# Minibinder design review: TfoX N-terminal domain-containing protein

The target is a TfoX N-terminal domain-containing protein from Microbacteriaceae.

Target sequence: MTADQAFDLVTASLSDMSIREGRMFGCRTLLSGRKMFAVLYDRRLAVRLGRGSQRMHELASSPAAEEWDPTRRHQPFRDWALVSFELHDEWPDLARVAYEALP

Starting binder sequence: MDEIDLEDVKAMLALGLRQIEELTGGDLTGVIMRELIKEMVKKIKEQLPDISNEDLIEAFMEVVSPEKRPEIRKLLEEAFQ

Co-folded model of the target and the binder:
Amino acid sequence: MTADQAFDLVTASLSDMSIREGRMFGCRTLLSGRKMFAVLYDRRLAVRLGRGSQRMHELASSPAAEEWDPTRRHQPFRDWALVSFELHDEWPDLARVAYEALP
Amino acid sequence: MDEIDLEDVKAMLALGLRQIEELTGGDLTGVIMRELIKEMVKKIKEQLPDISNEDLIEAFMEVVSPEKRPEIRKLLEEAFQ
């Protein structure tokens, strides 16, 4: 399975939601209205789980996930987790949690 | 009301700046940078048509290094035209 195929499964798992798939600067994205909550970033899943959320806390103890720091300036986006392909089985649930956590 | 969230805009900008770095090999100056900034602004406004230029500038200033802020602000103002 490729990262793109895993992301296809994420999109399919949310087909009952009011979401749109987009593309931003070469990266596939998922949005609800104007809010982006998931990105396929360098074969990994970036998800907006929210600072302090239970799911973010659980991922903090995993070597297969980290806070997302796409600028590479050691200023991670603390609302976002970057989740490795190793955890691709969890990607659909993580994206659903991120969607449900949108304000 | 779904207000524009600067954290989302900053994520979009980070994707664009990474793409620019890959395309330029890290040399973020000159005419190529001007065109790439224009493309970034265009793509973001396609996604967020209501975004104010002021919010977009604020997001850029938070993600770029302080030393590059005057040049990037100038390129943004050119791109808004």

All structures and outcomes here are computed rather than measured, so real binding may differ.

## Helix 2 and the loop after it

The first variant is D50E. In the starting design, binder D50 sits in the loop after helix 2 and forms a salt bridge with target R34. The D50E variant is predicted to keep about the same affinity, so the starting design remains the incumbent. Although it has the same charge, the longer glutamate makes no lasting contact with the target, which suggests that this salt bridge contributes little.

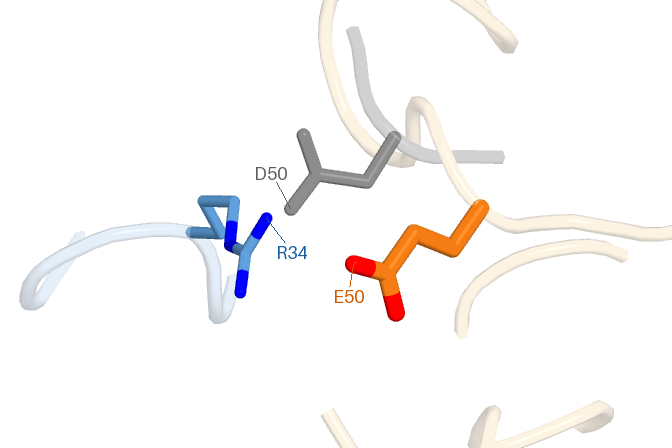
D50E is shown beside target R34, with the old side chain in gray, the new one in orange and the target in blue. Here and below, any dashes link polar atoms that lie close in one sampled model; only those that persist from model to model count as bonds in the text.

I44G removes a helix 2 side chain that rests against target F25. In silico, I44G should lower affinity for the target, and it is dropped. The model cannot place this binder with confidence, so there are no new contacts to interpret. Glycine offers no hydrophobic side chain and tends to destabilize helices, and either effect could account for the loss.

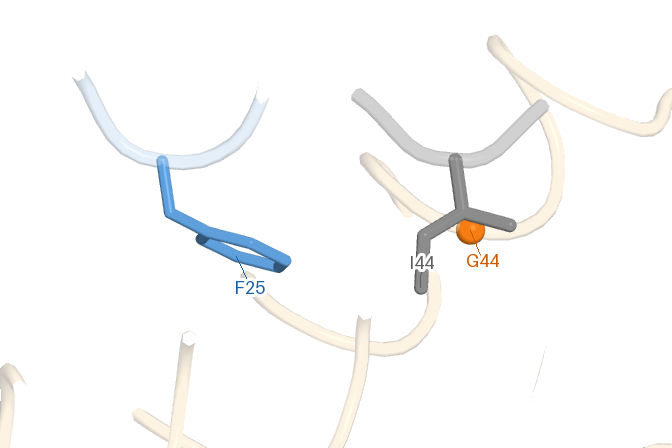
I44G is shown with target F25.

## The middle of helix 1 and the loop near target R34

A11I enlarges a helix 1 alanine that touches target F77 and W80. This mutation is predicted to help binding, and the variant becomes the incumbent. I11 keeps both aromatic partners and also reaches target M36 and W68, probably filling hydrophobic space that a methyl group leaves empty. Elsewhere, binder E7 and K10 now meet target F77, and binder V63 meets target T71. The salt bridge from binder D8 to target R48 is among the contacts lost.

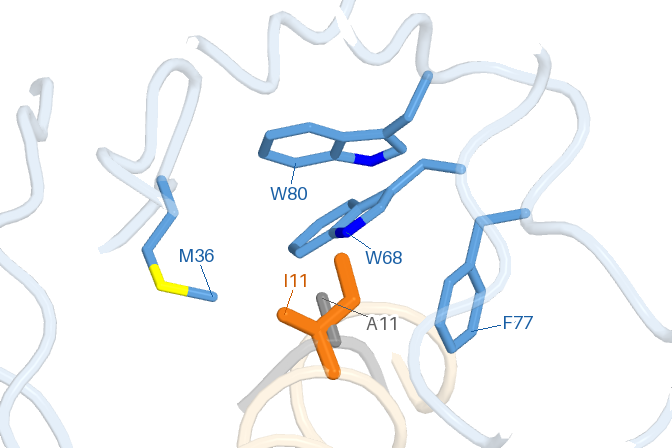
A11I is shown among target M36, W68, F77 and W80.

L48N puts a polar amide in the loop after helix 2, where the incumbent's leucine only grazes target R34. In our computational screen, L48N is predicted to leave binding essentially unchanged, and it is not carried forward. N48 has no stable partner on the target, and binder M12 loses contact with target M36. The leucine appears too peripheral to matter much.

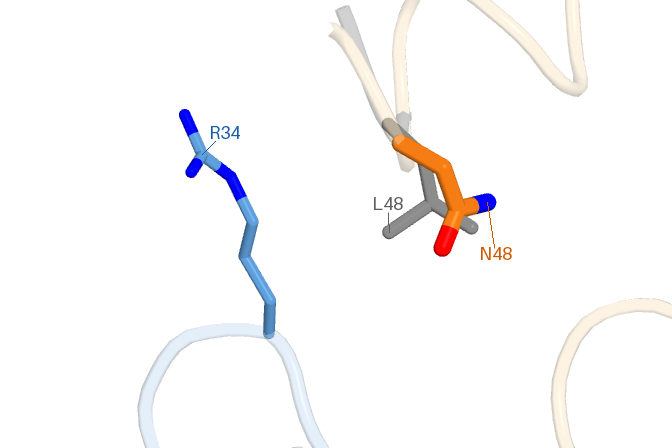
L48N is shown beside target R34.

## Helix 1 around target F25

L15W changes a helix 1 leucine that nestles among target M24, F25, C27, Y41 and W68. The flag on L15W is a large predicted affinity loss, and the incumbent stands. The tryptophan retains those neighbors and adds target T29, M36 and V39, but binder I11 loses target M36 and binder R18 loses target Y41. The bulky ring may crowd the pocket and disturb the packing around it. Touching more residues does not necessarily mean fitting better.

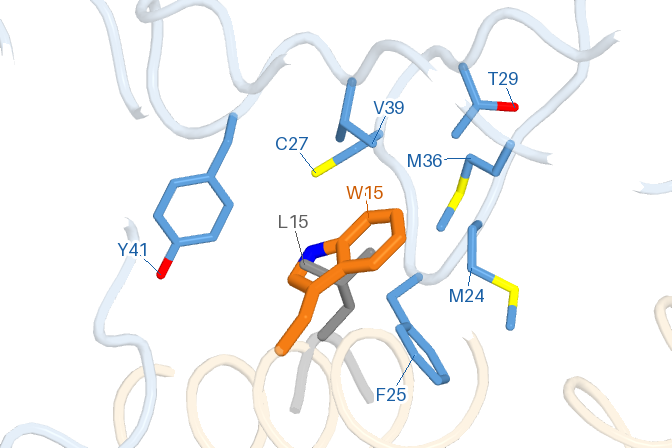
L15W is shown with target M24, F25, C27, T29, M36, V39 and Y41.

L15Q replaces the same leucine, in its aromatic and sulfur-containing surroundings, with a polar residue of similar size. The L15Q variant loses a great deal of predicted affinity and is discarded. No reliable arrangement of the complex emerges. A likely reason is that burying an amide in this largely nonpolar pocket costs hydrogen bonds to water without replacing them.

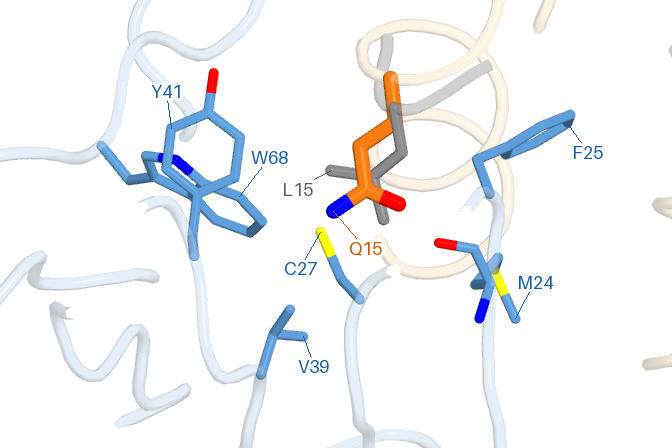
L15Q is shown with target M24, F25, C27, V39, Y41 and W68.

Q19R lies a turn further along helix 1, where glutamine leans on target F25 and hydrogen-bonds to its backbone. In silico, Q19R should not appreciably alter affinity, so Q19 stays. Arginine preserves the contact with F25 but gives up the hydrogen bond. Either that bond is worth little, or the long aliphatic stem of arginine compensates for it.

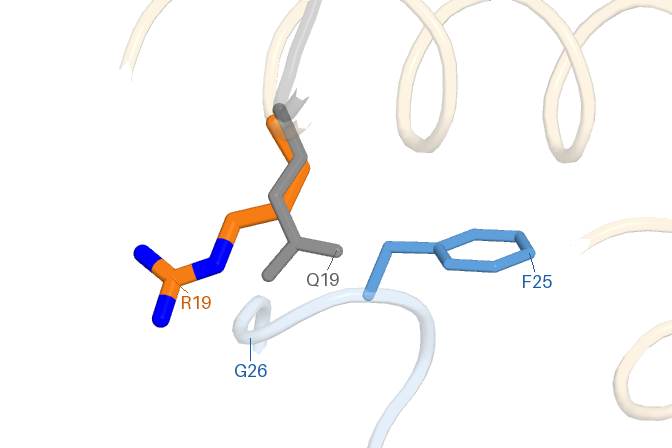
Q19R is shown beside target F25 and G26.

## Helices 1 and 2 against target F77 and F25

E7Q+L15S changes two helix 1 residues. Binder E7 touches target F77 and lies near the like charge of target D79, while L15 occupies the pocket formed by target M24, F25, C27, Y41 and W68. This pair is predicted to hurt binding severely, and neither mutation is kept. The modelled placement is too uncertain to assign contacts. Their effects cannot be separated, though a small polar serine at position 15 is a plausible cause given the other results there.

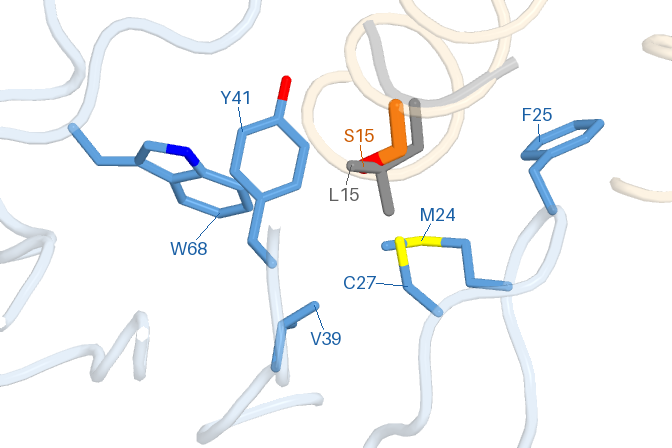
L15S is shown with target M24, F25, C27, V39, Y41 and W68.

K10R+K43R swaps two binder lysines for arginines: K10 on helix 1 touches target F77, and K43 on helix 2 touches target F25. Our screen predicts about the same binding for K10R+K43R, and the incumbent is unchanged. Each arginine keeps its aromatic partner, and binder D2 picks up a contact with target R34. Both residue types are long and positively charged, so they probably lie against these rings in similar ways.

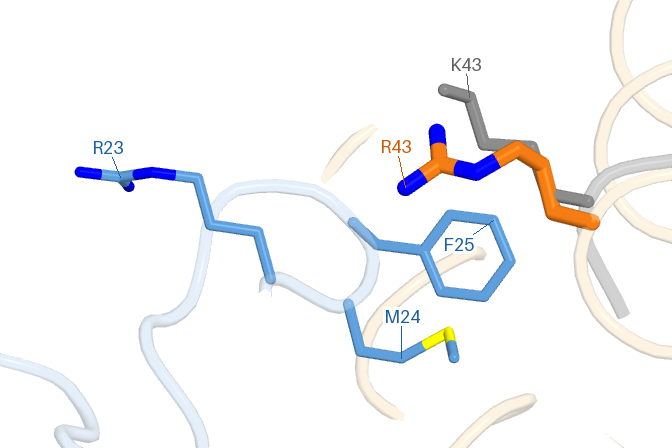
K43R is shown beside target R23, M24 and F25.

I11V+I44R shortens the helix 1 residue that contacts target M36, W68, F77 and W80, and puts a charge at the helix 2 position touching target F25. The flag on I11V+I44R is a steep fall in predicted affinity, so both isoleucines stay. The model finds no trustworthy binding geometry. Valine may underfill its pocket, and arginine may be poorly tolerated in a hydrophobic setting, but neither mutation is tested alone.

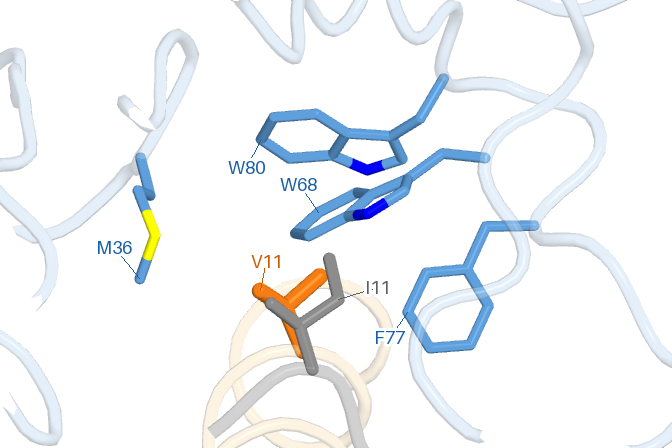
I11V is shown among target M36, W68, F77 and W80.

## The surface around target M24, R34 and M36

Q47W introduces a large aromatic residue on helix 2, where the incumbent's glutamine touches target M24. The Q47W variant gains predicted affinity and becomes the incumbent, now carrying A11I+Q47W. W47 stays against M24 and adds a hydrogen bond to the backbone of target R34. Binder D2, L48 and D50 also engage R34, while binder P49 releases it and binder L15 loses target M24. The indole probably suits this site because it combines a broad nonpolar face with a hydrogen-bond donor.

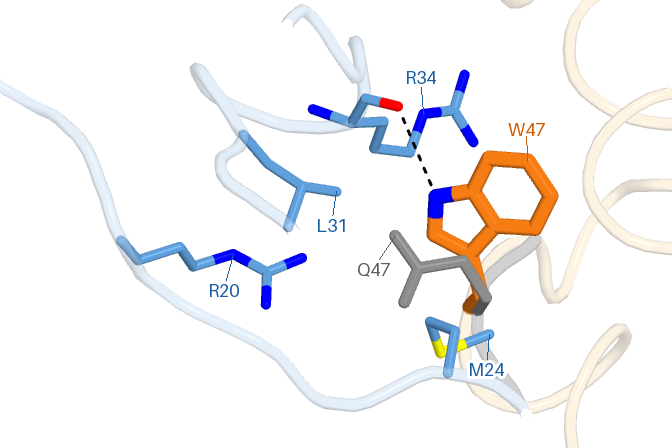
Q47W is shown with target R20, M24, L31 and R34.

D8Q+E39A removes two negative charges from the binder. D8 on helix 1 forms a salt bridge with target K35 in the incumbent, whereas E39 on helix 2 has no persistent target contact. In silico, D8Q+E39A should raise affinity, and both mutations join the incumbent. Q8 hydrogen-bonds to the backbone of target R34 and M36 and lies against M36, while A39 still has no target partner. Binder I4 gains contacts with target R48 and P103, and binder E7 forms a salt bridge with R48. Losses include the contacts of binder M12 with target M36 and binder I44 with target F25. The new hydrogen bonds make Q8 the more obvious explanation, but a contribution from E39A cannot be excluded.

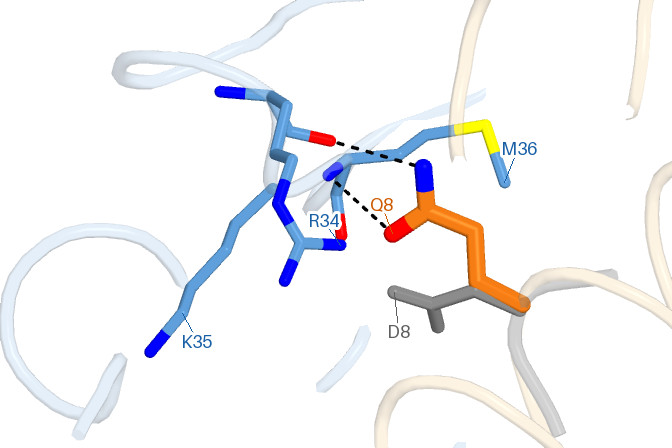
D8Q is shown beside target R34, K35 and M36.

M12I replaces a flexible helix 1 methionine that rests against target M24 and F25. This mutation is expected to hurt binding, so M12 stays. I12 keeps both partners and adds target M36, and binder L48 and D50 gain contacts with target R34. However, binder Q8 loses its hydrogen bond to the R34 backbone, and binder I4 leaves target R48 and P103. Isoleucine branches close to the backbone, which may shift how the helix sits.

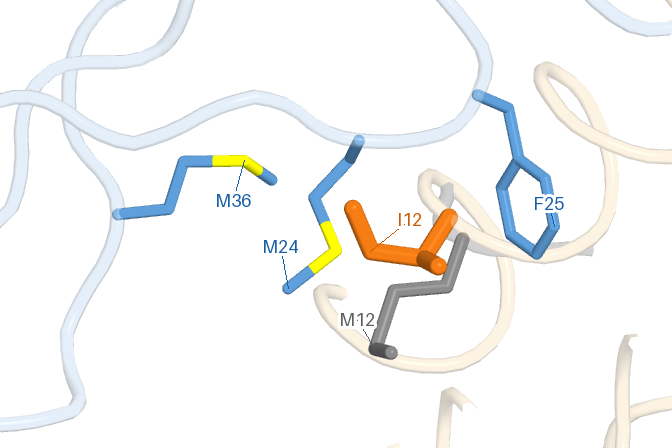
M12I is shown with target M24, F25 and M36.

## The flanks and ends of helix 1

A14H enlarges a helix 1 alanine that sits against target loop residues P70 and T71. In our computational screen, A14H is predicted to weaken binding, and it is set aside. Histidine touches target P70 and Y41 and hydrogen-bonds to Y41, but no longer meets T71. Further along the binder, I4 loses target R48 and P103, D5 replaces E7 in the salt bridge to R48, and E7 bonds to the backbone of target R78 and D79. This rearrangement suggests that the helix has to move to accommodate the ring.

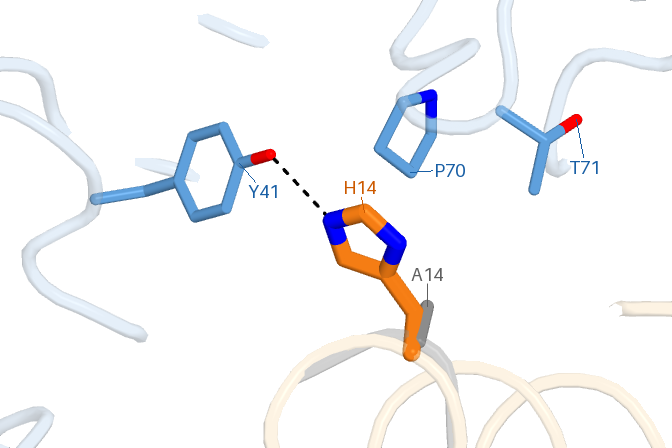
A14H is shown with target Y41, P70 and T71.

D2E+L23Q alters the binder's N-terminal loop and helix 1, at positions with no consistent target contact in the incumbent. The flag on D2E+L23Q is a predicted affinity loss, and the pair is not adopted. Neither new residue engages the target, yet binder I4 loses target R48 and P103, and binder M12 loses target F25. Contacts at the mutated positions do not explain the result, and neither mutation can be singled out.

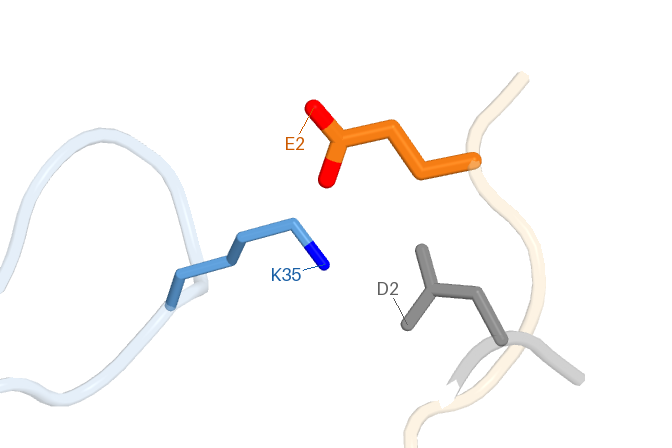
D2E is shown with target K35, with the old binder superimposed on the new pose.

Q19H replaces the helix 1 glutamine that touches target F25 and hydrogen-bonds to its backbone. The Q19H variant loses predicted affinity, and the incumbent stands. H19 contacts F25 without the hydrogen bond, and binder I44 regains F25. Meanwhile, binder I4 loses target R48 and P103, and binder I11 loses target M36. Because Q19R gives up the same bond at no evident cost in an earlier incumbent, the shorter, stiffer shape of histidine may matter more than the missing bond.

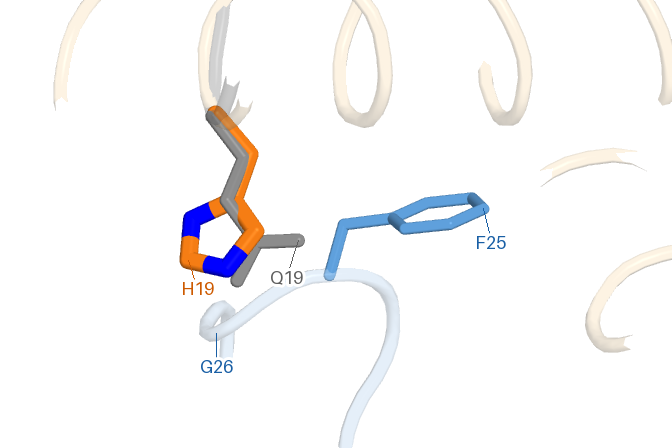
Q19H is shown beside target F25 and G26.

## The whole interface

The best design carries D8Q+A11I+E39A+Q47W. It is predicted to bind far better than the starting design, and its interface is modelled with confidence.

Final binder sequence: MDEIDLEQVKIMLALGLRQIEELTGGDLTGVIMRELIKAMVKKIKEWLPDISNEDLIEAFMEVVSPEKRPEIRKLLEEAFQ

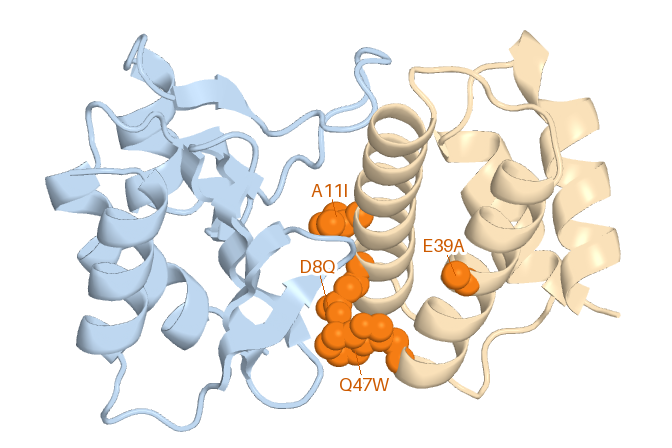
The final complex is shown with the target in pale blue, the binder in pale orange and the side chains changed by D8Q+A11I+E39A+Q47W as orange spheres.

The predictions favor a binder whose helix 1 presents well-sized hydrophobic side chains. Position 11 suits isoleucine against target M36, W68, F77 and W80. Position 15 strongly prefers leucine to a bulky or polar replacement among target M24, F25, C27, Y41 and W68. Around them, the model favors flexible methionine at 12, small alanine at 14, and glutamine or arginine at 19. Glutamine at 8, tested only together with alanine at 39, supplies hydrogen bonds to the target backbone.

On helix 2, the predictions favor keeping isoleucine at 44 and placing tryptophan at 47, where it lies against target M24, L31 and R34 in the final model. Binder positions 10, 43, 48 and 50 appear tolerant of the substitutions tried. The changes to avoid, on this computed evidence, are tryptophan or polar residues at 15, glycine at 44, isoleucine at 12 and histidine at 14 or 19, along with the pairs I11V+I44R and D2E+L23Q.